Q: The site on this target is a chemical mixture. A strand edge offers its backbone, helices beside it show greasy side chains, and acidic residues ring the patch. A binder has to bury oily surface without stranding polar groups or crowding negative charge. Here are the two chains, each numbered sequentially from its first residue, so the nanobody numbers are not a standard antibody scheme.

Target, PqqA binding protein from bacteria (possibly one domain of it): MAALTTQTIVRLTPTYRLQWEPVQNAYVLLYPEGMVTLNATAGEILTRCDGMHRVAEIIADLQRLYPETDAATHLSADVLEFMEIARNEGWLRTV
Starting nanobody: QVQLQESGGGLVQPGGSLRLSCTASESFLFIDYMGWYRQISGKERELVARIETMAGGTDYSDSVKGRFTITRDNTKNTVYLQMNSLKRGDTAVYYCNALKSLYGPPENIWGQGTQVTVSS

In silico complex, binder last:
Amino acid sequence: MAALTTQTIVRLTPTYRLQWEPVQNAYVLLYPEGMVTLNATAGEILTRCDGMHRVAEIIADLQRLYPETDAATHLSADVLEFMEIARNEGWLRTV
Amino acid sequence: QVQLQESGGGLVQPGGSLRLSCTASESFLFIDYMGWYRQISGKERELVARIETMAGGTDYSDSVKGRFTITRDNTKNTVYLQMNSLKRGDTAVYYCNALKSLYGPPENIWGQGTQVTVSS
């Protein structure tokens, strides 16, 4: 399985549903056997994994959300690392 | 495993200043908050200051507002606590803390602690 790059297009695996939970004040990822609570940044990443955008485009959008972070190398590497984790967990797939 | 490397601290006279730093072994993307708690002798740890690592929002205890400032440098995975107008009551061990919760249950990570002594 090839490593994800900034040119990869990713989507949430159809058995998972990303949802904002007001009671928890958090994003959650729902699936048939349960749920995963996410931090705000993980939720913002996954909500953009729509099968229509490259990782590079998602990173650019996240930079607008977090303008005081160093966007260049640091954010890109971190987002790719998270997406690899998410793919290994079965939450994401490549298009 | 996230590790926290602390530096700073020491002995200072009342009215003086110190700066603490704390560097995480992981990127701030994986950390919700970083900051400091302190333990004054004979008391439980109390929040001093914390910062949302990505969004930048800050939270201070009332006892330090206006005197202490927390900042972050995401490129170095480091937070700084500038402590001005120090008082004898600020003498404590200061523990860096990170709240890691990218996904799943939140996990508190603690540094080894840094002594700050305010004495003439």

What holds the starting complex together?

A: Three binder loops and some framework. In CDR3, Leu102 and Gly104 pair backbone to backbone with the target's Asn39 and Thr37, while Tyr103 lies against Val36, Ile85 and Trp91. In CDR1, Leu29 and Phe30 sit near Asp78. In CDR2, Met54 covers Tyr66 and Thr69, and framework Arg72 forms a salt bridge with Glu68. All of this, structures and binding verdicts alike, is computed; none of it has been measured.

Q: The first variant changes Leu29 to Trp and Ala55 to Phe. In the parent, Leu29 rests on the target's Thr41 and Asp78, and Ala55 just grazes Tyr66. Is it likely to gain or lose affinity?

A: Likely to lose affinity, by a wide margin, so the parent stays. The model finds no reliable placement for either new side chain. Both are much bulkier than what they replace, and the space may not accommodate them, though the pair can't be separated.

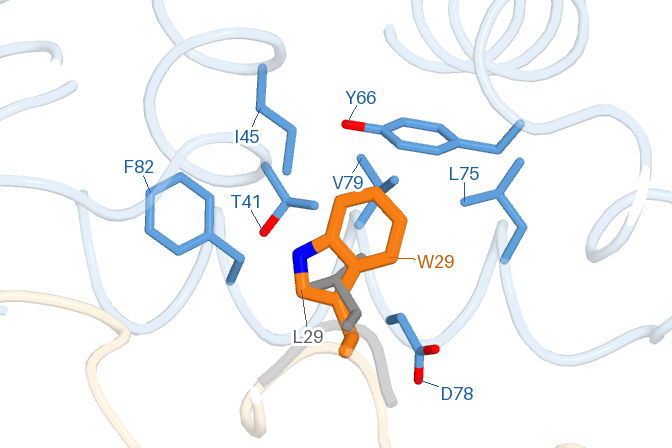
Close-up of Leu29 to Trp, old side chain gray, new one orange, and the target's Thr41, Tyr66, Leu75, Asp78 and Phe82 among the residues in blue. Throughout, dashed lines are the polar contacts of just the one model drawn; the text counts only contacts that most of the models share.

Q: Next, Phe30 to Leu with Tyr103 to Arg. Phe30 packs against the target's Asp78 and Glu81; Tyr103 covers Val36, Ile85 and Trp91. Is this a stronger binder than the parent, or a weaker one?

A: A weaker one, by prediction, and the parent is kept. Its interface can't be read with confidence. A plausible reason is that arginine brings charge to a spot where an aromatic ring had been covering greasy residues.

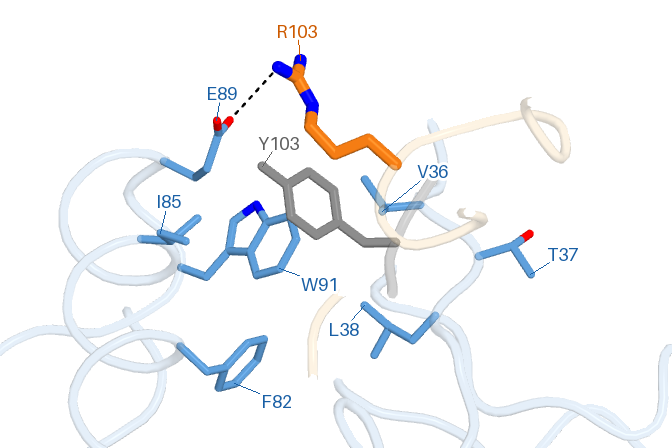
Close-up of Tyr103 to Arg, with the target's Val36, Leu38, Ile85, Glu89 and Trp91 among the residues drawn.

Q: Phe30 to Leu again, now with Met54 to Val. Met54 lies over the target's Tyr66 and Thr69. What happens to binding?

A: It likely goes down, and steeply; the parent remains. Neither new residue gets a dependable pose. Valine is shorter than methionine and may cover less of Tyr66 and Thr69, but leucine at 30 could share the blame.

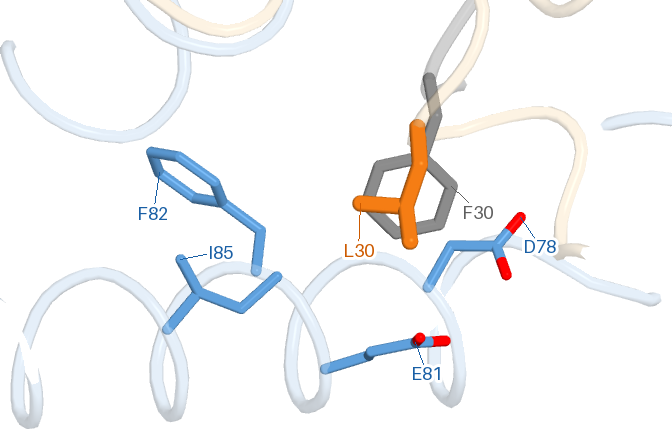
Close-up of Phe30 to Leu, with the target's Asp78, Glu81, Phe82 and Ile85.

Q: Now Leu29 to Asn and Ser101 to Asp. Leu29 touches the target's Thr41 and Asp78, while Ser101 has only a light contact with Leu38 and Asn39. Does affinity likely rise or fall?

A: Likely a large fall, so nothing carries forward. The contacts of the variant are too uncertain to describe. Asparagine swaps a greasy side chain for a polar one, and aspartate adds negative charge to a binder facing an acidic target surface; either could hurt.

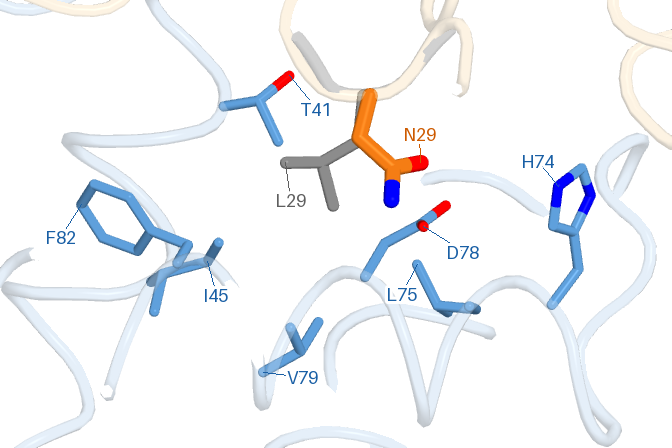
Close-up of Leu29 to Asn, laid onto the earlier design's pose, with the target's Thr41, His74, Leu75, Asp78 and Phe82 among the residues drawn.

Q: Phe30 to Ser comes with Leu102 to Ile. Phe30 sits on the target's Asp78 and Glu81; Leu102 pairs with Asn39 through its backbone and packs on Phe82. Stronger or weaker than the parent?

A: Much weaker, the prediction says, and the parent stands. No trustworthy new contacts emerge. Serine gives up nearly all of phenylalanine's bulk, which probably matters, though the change at 102 is not isolated.

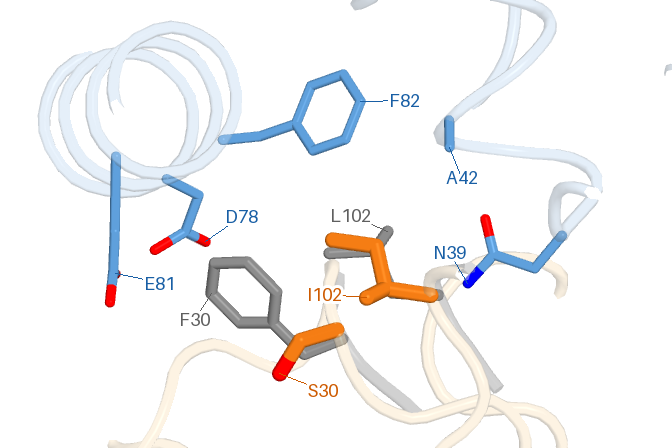
Close-up of Leu102 to Ile and Phe30 to Ser, with the target's Asn39, Ala42, Asp78, Glu81 and Phe82.

Q: Lys100 to Gly and Tyr103 to Phe. Lys100 has no lasting contact with the target; Tyr103 covers Val36, Ile85 and Trp91. Where does binding go?

A: It likely stays put, and the parent is retained. Phe103 still packs on Val36 and Trp91. Around it, Leu102 picks up Ile85 and the backbone of Leu29 hydrogen-bonds to Asn39, while Phe30 loses Asp78 and Asp32 loses its hydrogen bond to Asn39. Phenylalanine is tyrosine without the hydroxyl, so the ring seems to be the part that counts here.

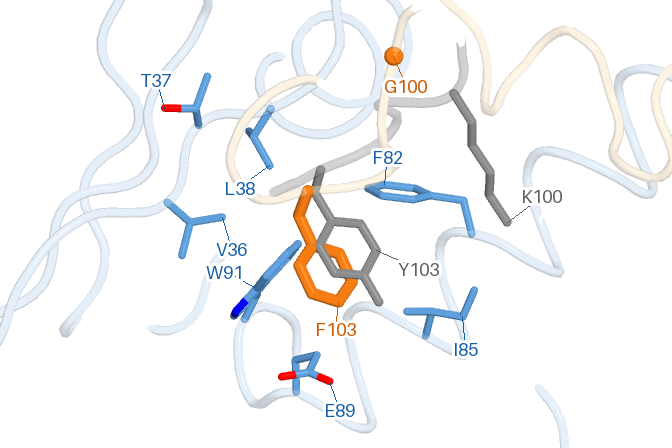
Close-up of Tyr103 to Phe and Lys100 to Gly, with the target's Val36, Leu38, Phe82, Ile85 and Trp91 among the residues drawn.

Q: Leu102 to Ile returns, with Gly104 to Ala. Both parent residues make backbone hydrogen bonds to the target's strand, Leu102 to Asn39 and Gly104 to Thr37. Likely gain or loss?

A: Likely a loss, and the parent holds its place. The variant's pose is unclear. Isoleucine is about as greasy as leucine and alanine adds only a methyl group, so the contacts don't really explain the result.

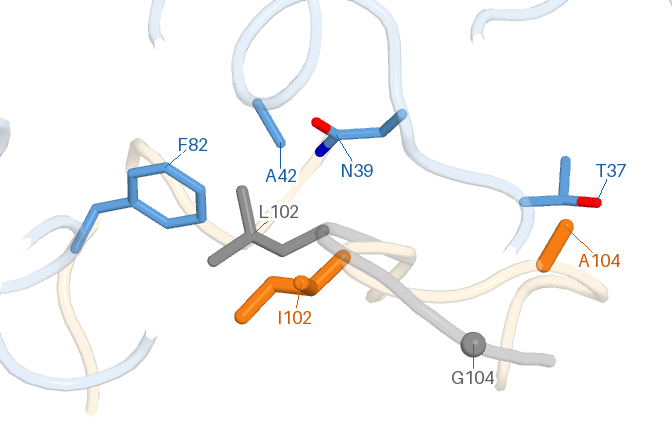
Close-up of Leu102 to Ile and Gly104 to Ala, with the target's Thr37, Asn39, Ala42 and Phe82.

Q: Asp32 to Tyr and Gly104 to Pro. Asp32 hydrogen-bonds to the target's Asn39 and packs on it; Gly104 has its backbone link to Thr37. Which is the better binder, variant or parent?

A: The parent, by a large predicted margin. Nothing firm can be said about where the new residues sit. Proline lacks the backbone N-H that other residues have, so it may disturb the pairing along the strand; the tyrosine's share is unknown.

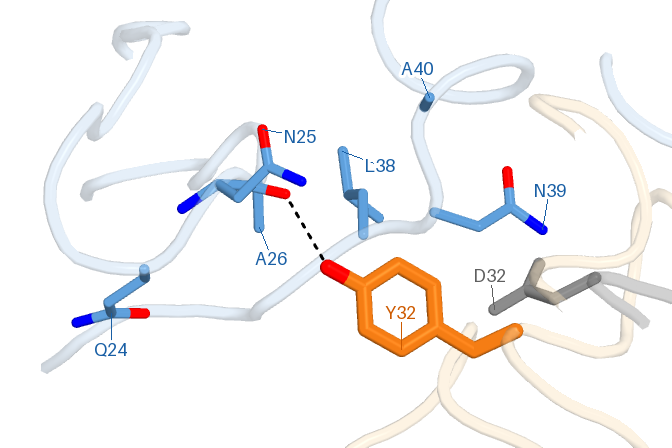
Close-up of Asp32 to Tyr, with the target's Gln24, Asn25, Leu38, Asn39 and Ala40 among the residues drawn.

Q: Thr53 to Val and Glu107 to Lys. Neither parent residue keeps a steady contact with the target. What does binding do?

A: It likely goes down, so the parent continues. The variant's interface is not resolved with any certainty, and the parent's contacts offer no explanation. Distance from the target doesn't guarantee that a position is free to change.

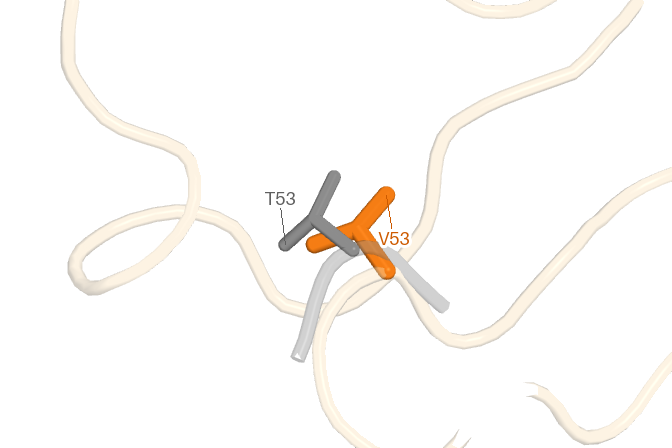
Close-up of Thr53 to Val, where no target residue is close enough to be drawn.

Q: Leu29 to Gln and Leu102 to Arg. Leu29 lies on the target's Thr41 and Asp78; Leu102 packs on Phe82 beside its backbone bond to Asn39. Does this gain or lose affinity?

A: It is expected to lose a great deal, and the parent stays. The new side chains have no settled positions. Two greasy residues become one polar and one charged, a poor exchange wherever oily surface has to be buried.

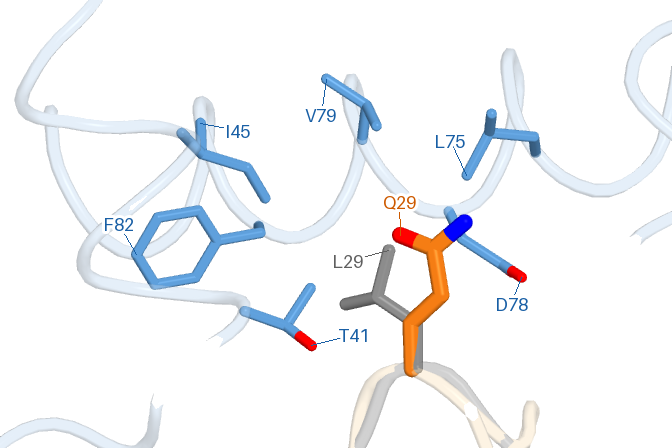
Close-up of Leu29 to Gln, laid onto the earlier design's pose, with the target's Thr41, Ile45, Leu75, Asp78 and Phe82 among the residues drawn.

Q: Phe30 to Arg and Tyr103 to Val. Arginine would arrive near the target's Asp78 and Glu81, which phenylalanine touches now; Tyr103 still covers Val36, Ile85 and Trp91. Stronger or weaker?

A: Weaker, by prediction, and the parent is unchanged. An arginine near two acids sounds attractive, but no reliable salt bridge appears. Valine is greasy yet has no ring, which may leave Val36 and Trp91 less well covered.

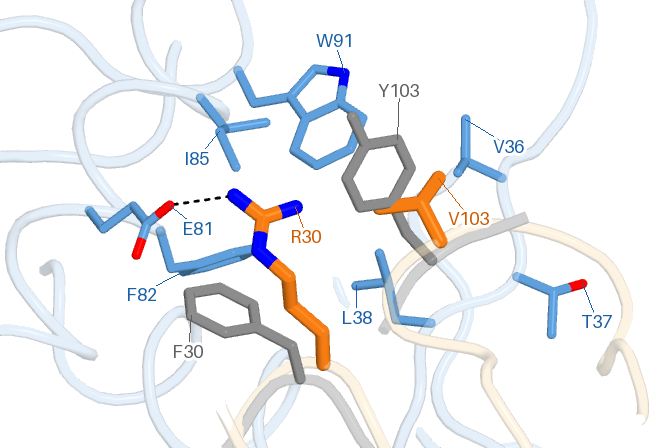
Close-up of Tyr103 to Val and Phe30 to Arg, with the target's Val36, Glu81, Phe82, Ile85 and Trp91 among the residues drawn.

Q: Met54 to Phe and Gly104 to Leu. Met54 covers the target's Tyr66 and Thr69, and Gly104 pairs with Thr37 through its backbone. Where does binding head?

A: Sharply down, most likely; the parent survives. The predicted pose is too doubtful to interpret. Phenylalanine is stiffer than methionine and may fit this spot less easily, but leucine at 104 is an equally open suspect.

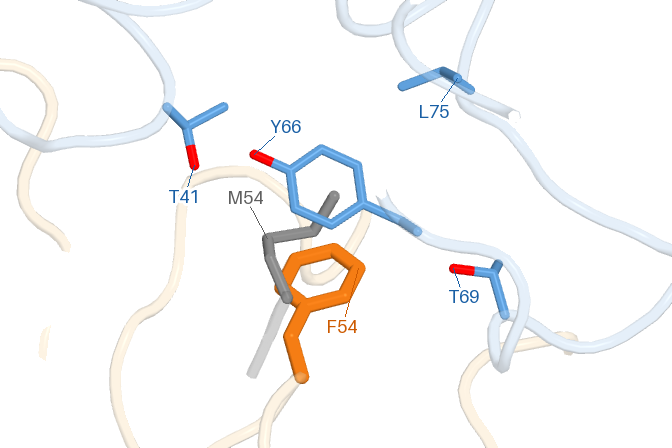
Close-up of Met54 to Phe, with the target's Thr41, Tyr66, Thr69 and Leu75.

Q: Phe30 to Tyr and Ser101 to Thr, two mild changes. Phe30 packs on the target's Asp78 and Glu81, and Ser101 brushes Leu38 and Asn39. Likely gain or loss?

A: Likely a loss, with the parent kept. No new contact can be assigned with confidence. Tyrosine keeps the ring but adds a polar hydroxyl, which might be unwelcome; the contacts alone don't settle it.

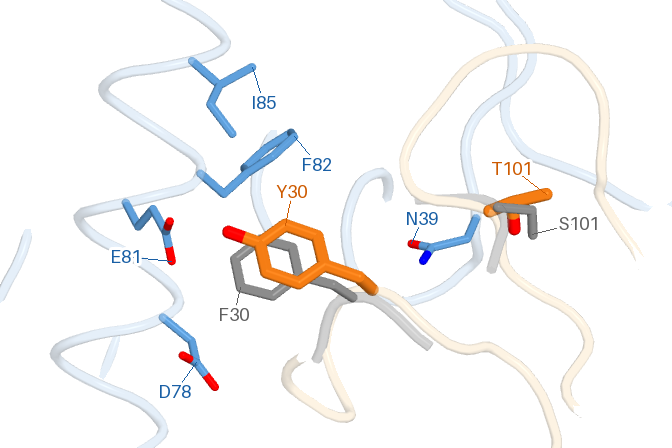
Close-up of Phe30 to Tyr and Ser101 to Thr, with the target's Asn39, Asp78, Glu81, Phe82 and Ile85.

Q: Asp32 to Thr and Leu102 to Tyr. Asp32 hydrogen-bonds to the target's Asn39; Leu102 pairs with Asn39 by backbone and packs on Phe82. A stronger binder than the parent, or a weaker one?

A: A much stronger one, by prediction, so both changes carry forward and this becomes the parent. Tyr102 keeps the backbone pairing and Phe82, and adds Ile85. Thr32 only skims Asn39. The backbone of Ser27 gains a hydrogen bond to Asp78, though Glu26 now sits near Asp78 and Glu81, like charge beside like. The larger aromatic side chain at 102 probably helps by covering more greasy surface, but the two changes came together.

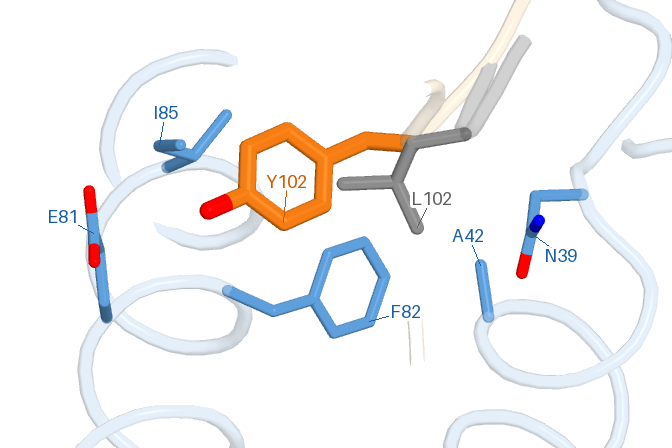
Close-up of Leu102 to Tyr, with the target's Asn39, Ala42, Glu81, Phe82 and Ile85.

Q: On this new parent, Phe30 to Leu and Ser101 to Met. Phe30 now reaches the target's Thr41, Ala42, Ile45, Asp78 and Phe82, and the backbone of Ser101 hydrogen-bonds to Asn39. What happens to binding?

A: It likely drops a long way, and the parent stays. The model gives no dependable view of the new contacts. Leucine lacks the flat ring that fills this greasier setting, a likely factor, with methionine's part unresolved.

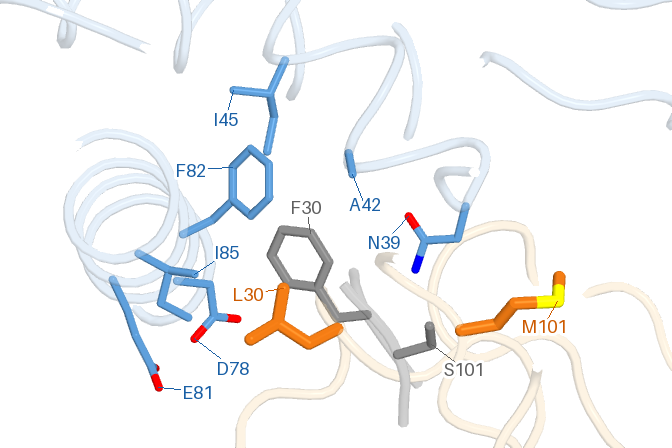
Close-up of Phe30 to Leu and Ser101 to Met, with the target's Asn39, Ala42, Ile45, Asp78 and Phe82 among the residues drawn.

Q: Phe30 to Tyr and Tyr102 to Leu, the latter restoring the original residue. Phe30 has the same greasy neighbors as before; Tyr102 packs on the target's Phe82 and Ile85. Gain or loss of affinity?

A: Likely a large loss, so the parent remains. This time the contacts are legible, and the binder shifts on the target. Tyr30 hydrogen-bonds to Glu81 and packs on it, but leaves Thr41, Ala42, Ile45 and Phe82. Leu102 keeps its backbone pairing and Phe82, gains Ala42 and loses Ile85. One polar contact seems a poor trade for that much buried greasy surface.

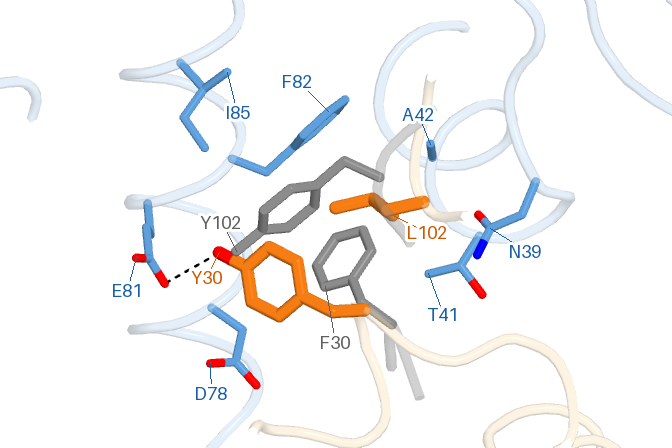
Close-up of Tyr102 to Leu and Phe30 to Tyr, with the target's Asn39, Ala42, Glu81, Phe82 and Ile85 among the residues drawn.

Q: Gly104 to Glu and Asn108 to Asp. Gly104 pairs with the target's Thr37 by backbone alone, and Asn108 has no steady contact. Which is stronger, this variant or the parent?

A: The variant, by prediction, and plainly so; both changes are carried into a new parent. Glu104 keeps the backbone pairing and its side chain packs on Thr37, while Tyr103 gives up a hydrogen bond to Glu89. That added packing may be the benefit. Asp108 still touches nothing steadily, so its role is unknown.

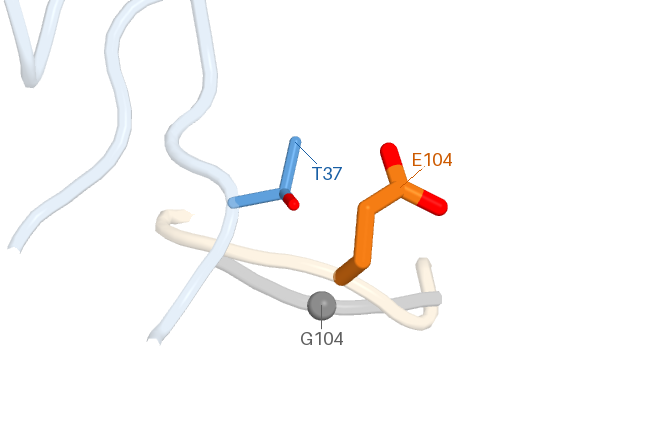
Close-up of Gly104 to Glu, with the target's Thr37.

Q: Met54 to Ile and Tyr102 to Leu. Met54 still covers the target's Tyr66 and Thr69, and Tyr102 still packs on Phe82 and Ile85. Where does binding go?

A: Far down, most likely, and the parent stands. The variant's contacts can't be trusted. Leucine again removes the aromatic ring at 102, a probable cost, while isoleucine at 54 may add its own.

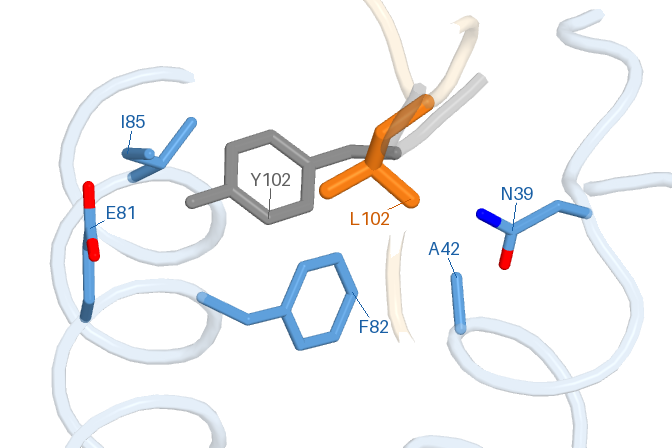
Close-up of Tyr102 to Leu, with the target's Asn39, Ala42, Glu81, Phe82 and Ile85.

Q: Ser101 to Asp and Tyr102 to Gly. Ser101 lightly touches the target's Asn39; Tyr102 has its backbone pairing there and its ring on Phe82 and Ile85. Likely to gain or lose affinity?

A: Likely to lose much of it, and the parent is kept. No firm pose emerges. Glycine has no side chain to lay on Phe82 and Ile85, which is probably a large part of the loss, though aspartate came with it.

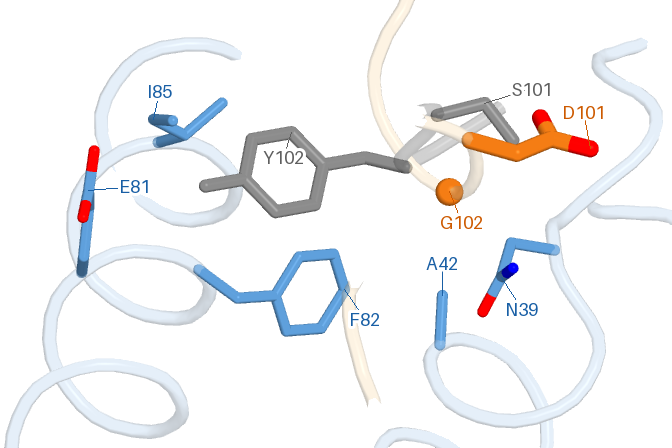
Close-up of Tyr102 to Gly and Ser101 to Asp, laid onto the earlier design's pose, with the target's Asn39, Ala42, Glu81, Phe82 and Ile85.

Q: So which design ends up best overall?

A: The one carrying Asp32 to Thr, Leu102 to Tyr, Gly104 to Glu and Asn108 to Asp. It is predicted to bind far better than the start.

Final nanobody: QVQLQESGGGLVQPGGSLRLSCTASESFLFITYMGWYRQISGKERELVARIETMAGGTDYSDSVKGRFTITRDNTKNTVYLQMNSLKRGDTAVYYCNALKSYYEPPEDIWGQGTQVTVSS

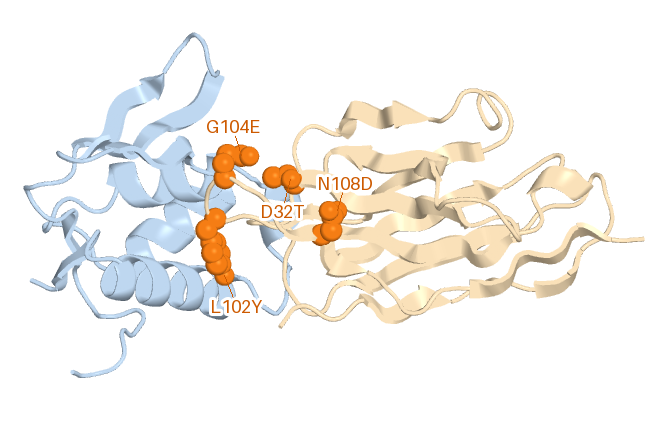
The whole final complex, target pale blue and binder pale orange, with the side chains that differ from the start as orange spheres.

Q: What does this target want from a binder?

A: The predictions favor aromatic rings at the center. Position 102 does best with tyrosine over the target's Phe82 and Ile85; every variant that later removed it fell far, always with a second change aboard. Position 103 wants a ring against Val36 and Trp91: phenylalanine holds level with tyrosine, while arginine and valine appear in weaker variants.

In CDR1, the safest choices are the leucine at 29 and the phenylalanine at 30, which in the final model settle among Thr41 and greasy neighbors such as Leu75 and Ile45. Polar or bulkier replacements at 29, and leucine, serine, arginine or tyrosine at 30, all came in losing pairs. Methionine at 54 also looks worth keeping over Tyr66 and Thr69, since valine, isoleucine and phenylalanine each accompanied a large loss.

Along the strand, keep the backbone pairing of 102 with Asn39 and of 104 with Thr37. Glutamate at 104 is favored; alanine, proline and leucine sat in weaker variants, for reasons the contacts leave open. Threonine at 32 belongs to the best design, but its own contribution is untested.

Arg72 suits the acidic Glu68 and was never changed. What to avoid is polar or charged side chains where greasy surface needs covering, and more negative charge near Asp78 and Glu81, where Glu26 already sits uncomfortably close. Serine at 101 is best left alone too, as no replacement there came through.